# Reading a nanobody interface on a cupin protein

The target is a cupin type-1 domain-containing protein from the leotiomyceta fungi. Its binding site spans a helical stretch, several strands and neighbouring loops.

Target sequence: MSGLPEPIVYNIKPTKLVPNSPKPLLLYKNVFVRDGKVDATAVFDTFHANDWDVQWVTKYGRQQRSHYHAQTHEVMVVASGPGCIRWGVADLSDDWEKHTYGEAYEEGGLDLKVNVGDLFVIPAGVSHKSYDPAATHIEADCLTGAARGITLENARVAVSELPIRGFVMMGAYPRGFSWTWEEKADTTEEFEAVWSVRNPEFDPVVGSNGGTNKYWKNQQQGYKSTL

Starting nanobody: EVQLVESGGGLVQPGGSLRLSCAASGFTFSLFDSIGWVRRAPGKGEELVARILTEYGVTYYADSVKGRFTISADISKNTAYLQMNSLRVEDTAVYYCARTPSYGDGVPGEPIWGQGTLVTVSS

Numbering runs sequentially along each chain, without an antibody scheme. All structures and outcomes here are computed, and none has been confirmed by experiment. Each mutant is built on the baseline, the best nanobody so far, and compared with it.

## Phe32Asp + Tyr103Pro + Gly104Thr

The nanobody's Phe32, in CDR1, rests against target Lys113. In CDR3, Tyr103 meets target Asp111, and Gly104 grazes target Asp111 and Leu112. What does replacing all three do?

The mutant outperforms the start in silico and becomes the baseline. Asp32 forms a salt bridge with Lys113 and Pro103 sits against Leu112, while Thr104 has no stable partner. Nanobody Tyr56 loses contact with target Cys84. Charge pairing plausibly helps, though no substitution is isolated.

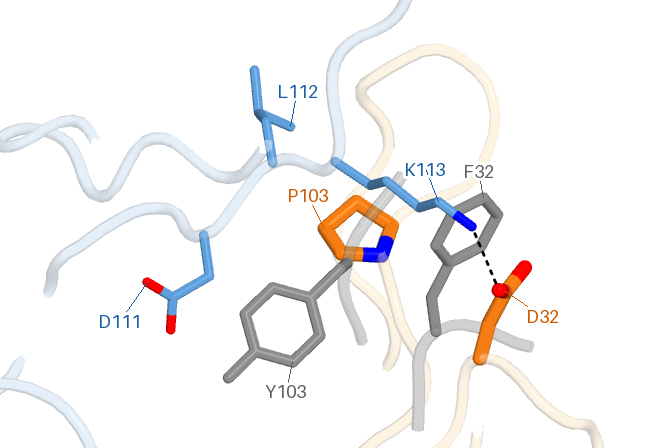
Tyr103Pro and Phe32Asp, with old side chains gray, new ones orange, and target Asp111, Leu112 and Lys113 blue. Here and below, any dashes link polar atoms that lie close in one sampled model; some don't hold up in repeat predictions, and the text doesn't count them.

## Glu55Gln + Val58Tyr + Pro103Tyr

In CDR2, Glu55 forms a salt bridge with target Lys113, and Val58 lies against target Tyr101 and Pro133. Pro103 touches target Leu112. How do an amide and two tyrosines compare?

Computed binding goes down, so the baseline stays. Gln55 only brushes target Pro82 and Lys113. Tyr58 contacts target Arg62 and Tyr101 and hydrogen-bonds to Glu97, while nanobody Tyr103 meets target Asp111 and Leu112. Losing the salt bridge, along with nanobody Tyr60's contact with target Lys98, may outweigh these additions.

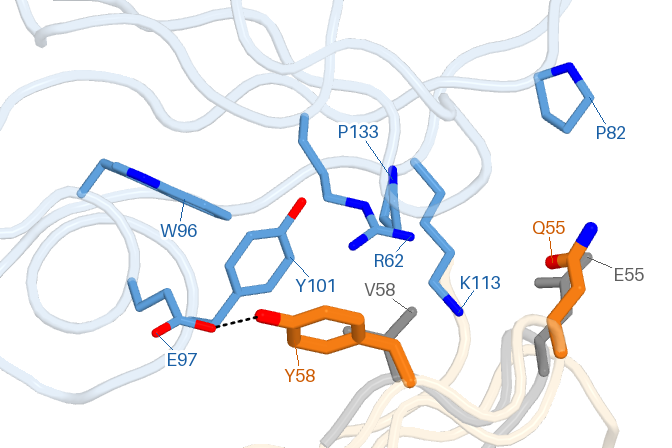
Val58Tyr and Glu55Gln, with target residues including Arg62, Glu97, Tyr101 and Lys113.

## Asp32Ile + Leu53Asn + Pro108Glu

Asp32 pairs with target Lys113, CDR2's Leu53 leans on target Tyr101 and Pro133, and CDR3's Pro108 meets target Leu110. What if each switches polarity?

The mutant underperforms badly in silico, with no reliable binding pose. It removes a charge pair and puts polar groups against hydrophobic surfaces, either of which could hurt.

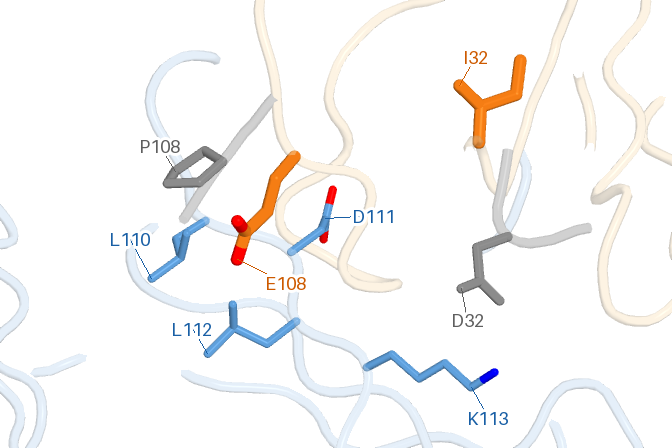
Pro108Glu and Asp32Ile overlaid on the baseline pose, beside target Leu110 through Lys113.

## Glu55Asn + Val58Thr + Gly106Arg

Glu55 pairs with target Lys113, Val58 contacts target Tyr101 and Pro133, and CDR3's Gly106 skims target Tyr10, Leu110 and Leu112. Do these polar replacements suit the site?

Computed binding falls sharply, and the nanobody cannot be placed confidently. Possible causes include the missing negative charge and a bulky arginine beside hydrophobic residues.

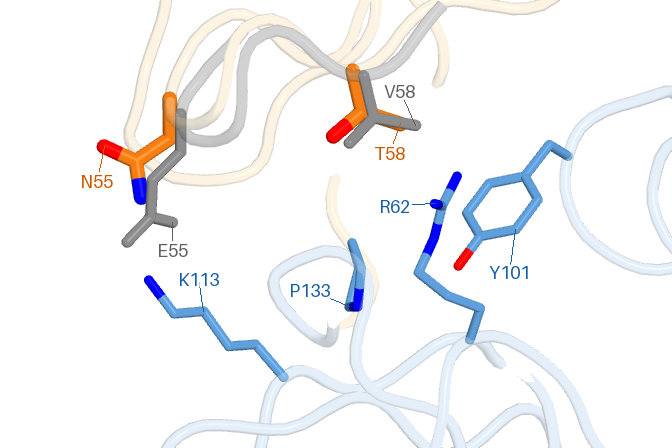
Val58Thr and Glu55Asn on the baseline pose, with target Arg62, Tyr101, Lys113 and Pro133.

## Val58Phe

Val58 offers target Tyr101 and Pro133 a compact hydrophobic side chain. What happens with an aromatic ring?

This substitution alone sends computed binding far down and leaves the pose uncertain. The spot may favor a small residue, but bulk is an incomplete explanation: the earlier Tyr58 mutant keeps a pose, perhaps helped by its hydrogen bond.

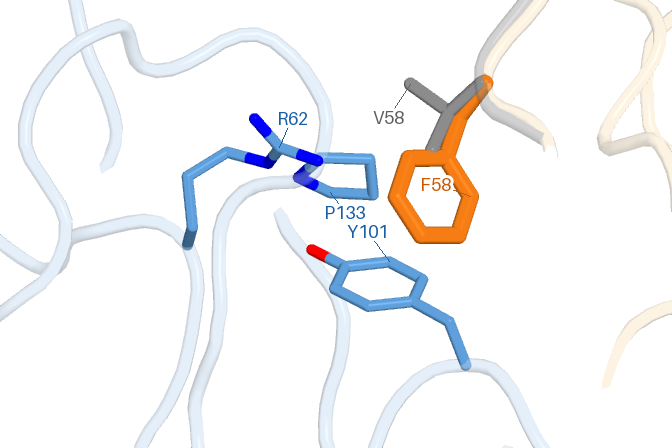
Val58Phe on the baseline pose, with target Arg62, Tyr101 and Pro133.

## Tyr56Asn + Asp105Pro + Pro108Met

CDR2's Tyr56 covers target Pro133 and Ala134. In CDR3, Asp105 grazes target Ile8 and Tyr10, and Pro108 touches target Leu110. How does this trio of substitutions fare?

It falls far short of the baseline in silico, without a dependable pose. Removing the aromatic ring could cost packing, and moving a proline could reshape CDR3.

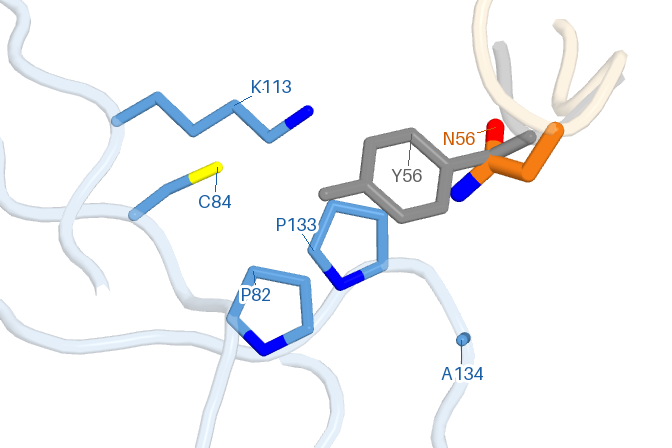
Tyr56Asn on the baseline pose, with target residues including Cys84, Pro133 and Ala134.

## Ser102Thr

CDR3's Ser102 makes only glancing contact with target Lys113. Does one extra methyl group matter?

Computed binding goes up substantially, and this mutant becomes the baseline. Thr102 now packs against Lys113. The methyl probably adds contact with the lysine's hydrocarbon stem, and may also steady the loop.

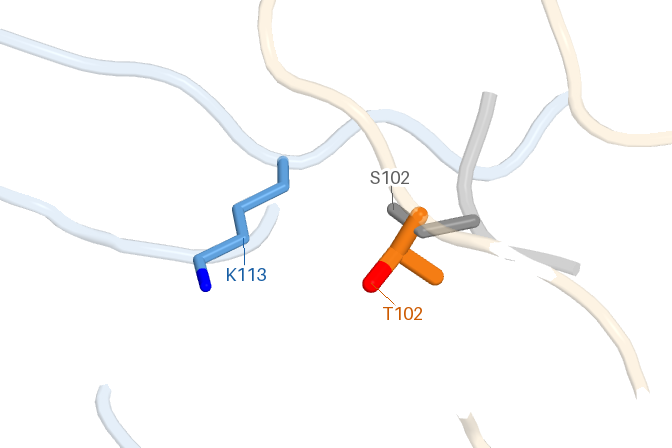
Ser102Thr beside target Lys113.

## Leu53Phe + Gly57Asp + Asp105Ser

Leu53 spans target Tyr101 and Pro133, its CDR2 neighbour Gly57 has no regular partner, and Asp105 now brushes target Ile8 and Lys29. What comes of changing them together?

In silico, the mutant underperforms by a wide margin. Phe53 keeps Tyr101 but loses Pro133, Asp57 finds no partner, and Ser105 touches the target only lightly. Nanobody Thr102 gains contacts with target Asp111 and Leu112, so the cost may lie in CDR2, through poorer fit or lost glycine flexibility.

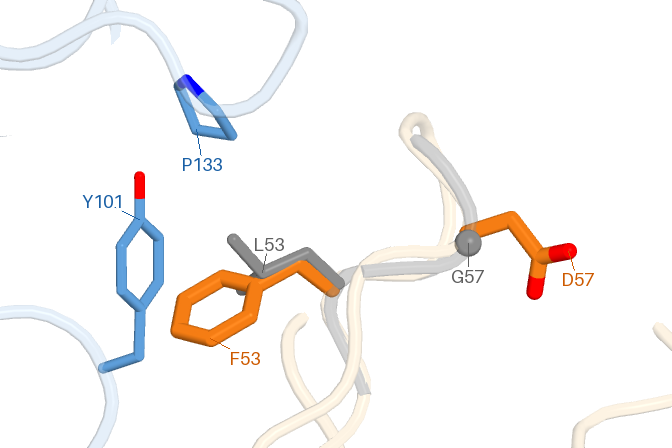
Leu53Phe and Gly57Asp, with target Tyr101 and Pro133.

## Arg51Thr + Glu55Gln

CDR2's Arg51 hydrogen-bonds to the backbone of target Tyr101 and Gly102, but sits near the similarly charged target Arg86. Glu55 pairs with target Lys113. What does neutralizing both nanobody residues do?

Computed binding drops steeply, and no trustworthy pose emerges. Any relief from repulsion seems outweighed by giving up the backbone bonds, the salt bridge or both.

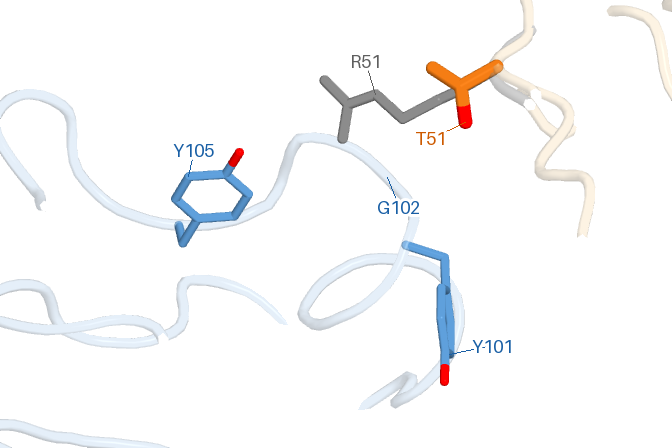
Arg51Thr on the baseline pose, with target Tyr101, Gly102 and Tyr105.

## Arg51Ile + Leu53Val + Val58Trp

Arg51 holds the target backbone at Tyr101 and Gly102, while Leu53 and Val58 share target Tyr101 and Pro133. How does an entirely hydrophobic set perform?

It underperforms heavily in silico, with its placement unresolved. Isoleucine cannot supply arginine's side-chain hydrogen bonds, and tryptophan may fit poorly, as phenylalanine seems to at position 58.

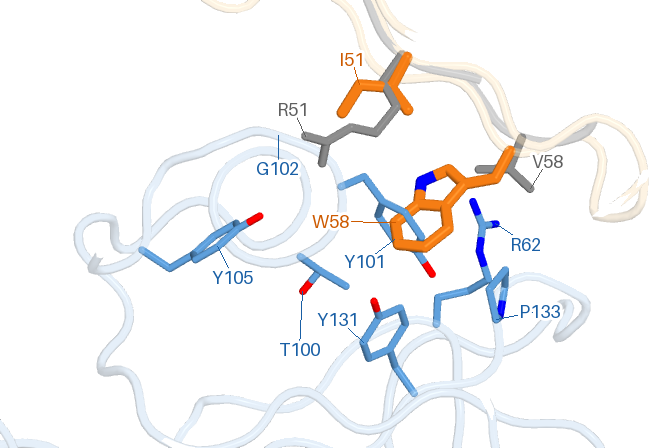
Val58Trp and Arg51Ile on the baseline pose, with target residues including Tyr101, Gly102 and Pro133.

## Arg51Asn + Asp105Trp

Arg51 reaches the target backbone, and Asp105 lightly touches target Ile8 and Lys29. What about a shorter hydrogen-bond donor and a large ring?

The result is a large fall in computed binding, with no convincing pose. Asparagine may be too short to reach, or tryptophan may crowd the interface edge.

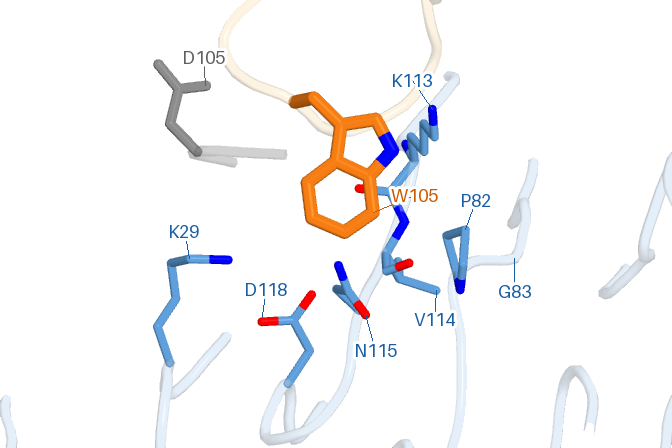
Asp105Trp on the baseline pose, with target residues including Lys29, Lys113 and Asn115.

## Thr102Leu + Thr104Ser

Both CDR3 threonines now rest against target Lys113, and Thr104 also makes a backbone hydrogen bond with target Lys29. What if one grows and the other shrinks?

Computed binding goes up, making this the baseline. Leu102 packs against target Asp111, Ser104 keeps both of its predecessor's interactions, and nanobody Pro108 gains contact with target Tyr10. The loop may settle better along the strands, although neither substitution can be credited alone.

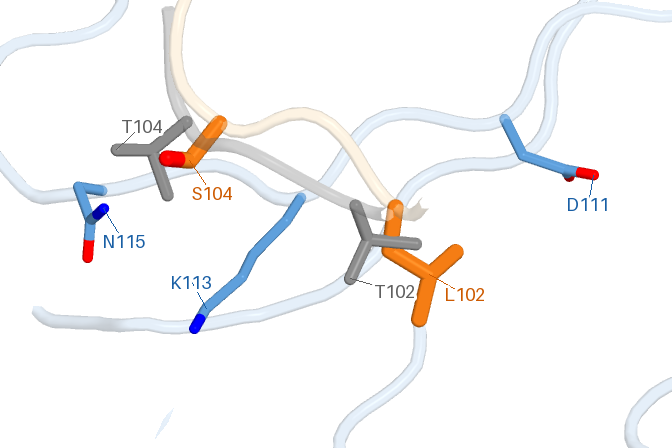
Thr104Ser and Thr102Leu, with target Asp111, Lys113 and Asn115.

## Asp32Gly + Asp105Asn + Val107Trp

Asp32 bridges to target Lys113, Asp105 skims target Ile8 and Lys29, and CDR3's Val107 grazes target Tyr10. Where does removing two charges and adding a ring lead?

The mutant greatly underperforms the baseline in silico. Gly32 has no stable contact, Asn105 stays peripheral, and Trp107 merely brushes target Val9 and Tyr10. The lost salt bridge is a likely contributor, and nanobody Pro108 also loses its packing against Tyr10.

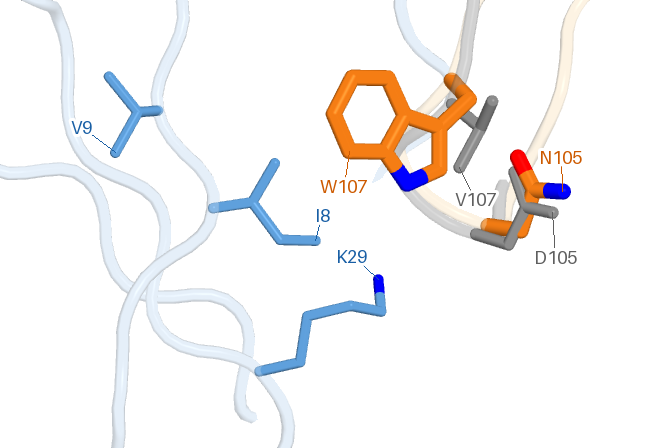
Val107Trp and Asp105Asn, with target Ile8, Val9 and Lys29.

## Arg51Tyr + Leu53Tyr

Arg51 bonds to the backbone of target Tyr101 and Gly102, and Leu53 contacts target Tyr101 and Pro133. How do tyrosines behave in these roles?

Computed binding goes far down, and the pose is too uncertain to read contacts from. Rigid rings may reproduce neither arginine's reach nor leucine's fit.

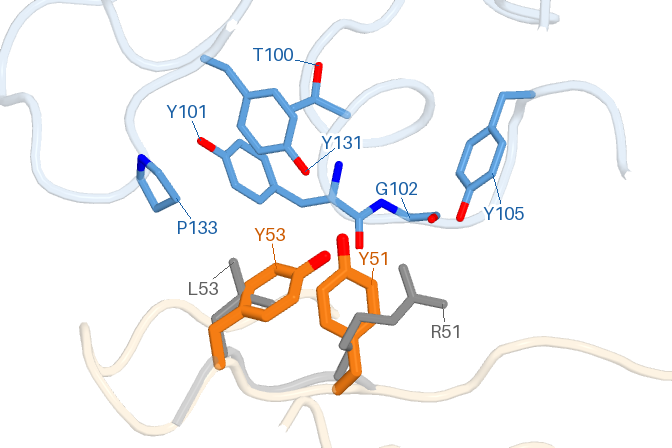
Arg51Tyr and Leu53Tyr on the baseline pose, with target residues including Tyr101, Gly102 and Pro133.

## Phe32Asp + Ser102Leu + Tyr103Pro + Gly104Ser

The best design overall is the Thr102Leu + Thr104Ser mutant, which differs from the start by these four substitutions. It far outperforms the start in silico and has a confidently predicted interface.

Final nanobody: EVQLVESGGGLVQPGGSLRLSCAASGFTFSLDDSIGWVRRAPGKGEELVARILTEYGVTYYADSVKGRFTISADISKNTAYLQMNSLRVEDTAVYYCARTPLPSDGVPGEPIWGQGTLVTVSS

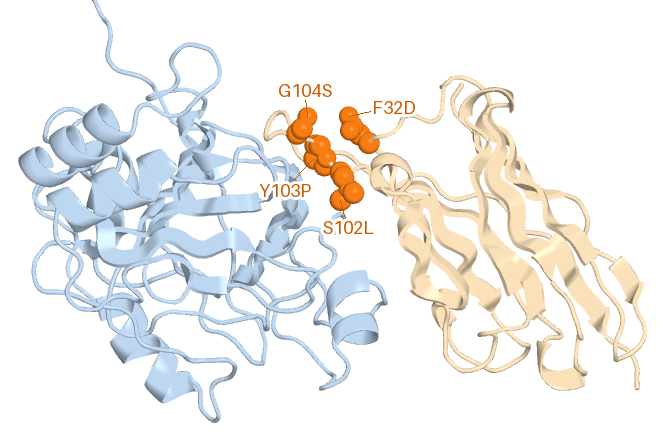
The whole final complex, with the target pale blue, the nanobody pale orange and side chains that differ from the start as orange spheres.

The predictions favor acidic side chains at nanobody positions 32 and 55, both paired with target Lys113. In CDR2, they favor Arg51 for bonding to the target backbone, aliphatic Leu53 and Val58 against target Tyr101 and Pro133, and aromatic Tyr56 over target Pro133 and Ala134. The framework contributes too, though it is never varied: Leu48 and Tyr60 provide packing, while Asp63 and Lys66 pair with target Lys98 and Glu97, respectively.

In CDR3, the preferred arrangement has threonine or leucine at 102, proline at 103 and a small hydroxyl side chain at 104. Pro103, Ser104 and Gly106 make backbone hydrogen bonds with target Lys113, Lys29 and Tyr10, respectively, and nanobody Pro108 rests against target Tyr10 and Leu110.

The clearest thing to avoid is phenylalanine at 58. On the less direct evidence of combined substitutions, the predictions also disfavor replacing Arg51, Leu53 or Pro108, adding bulky residues at 105 to 107, and removing either acidic partner of target Lys113.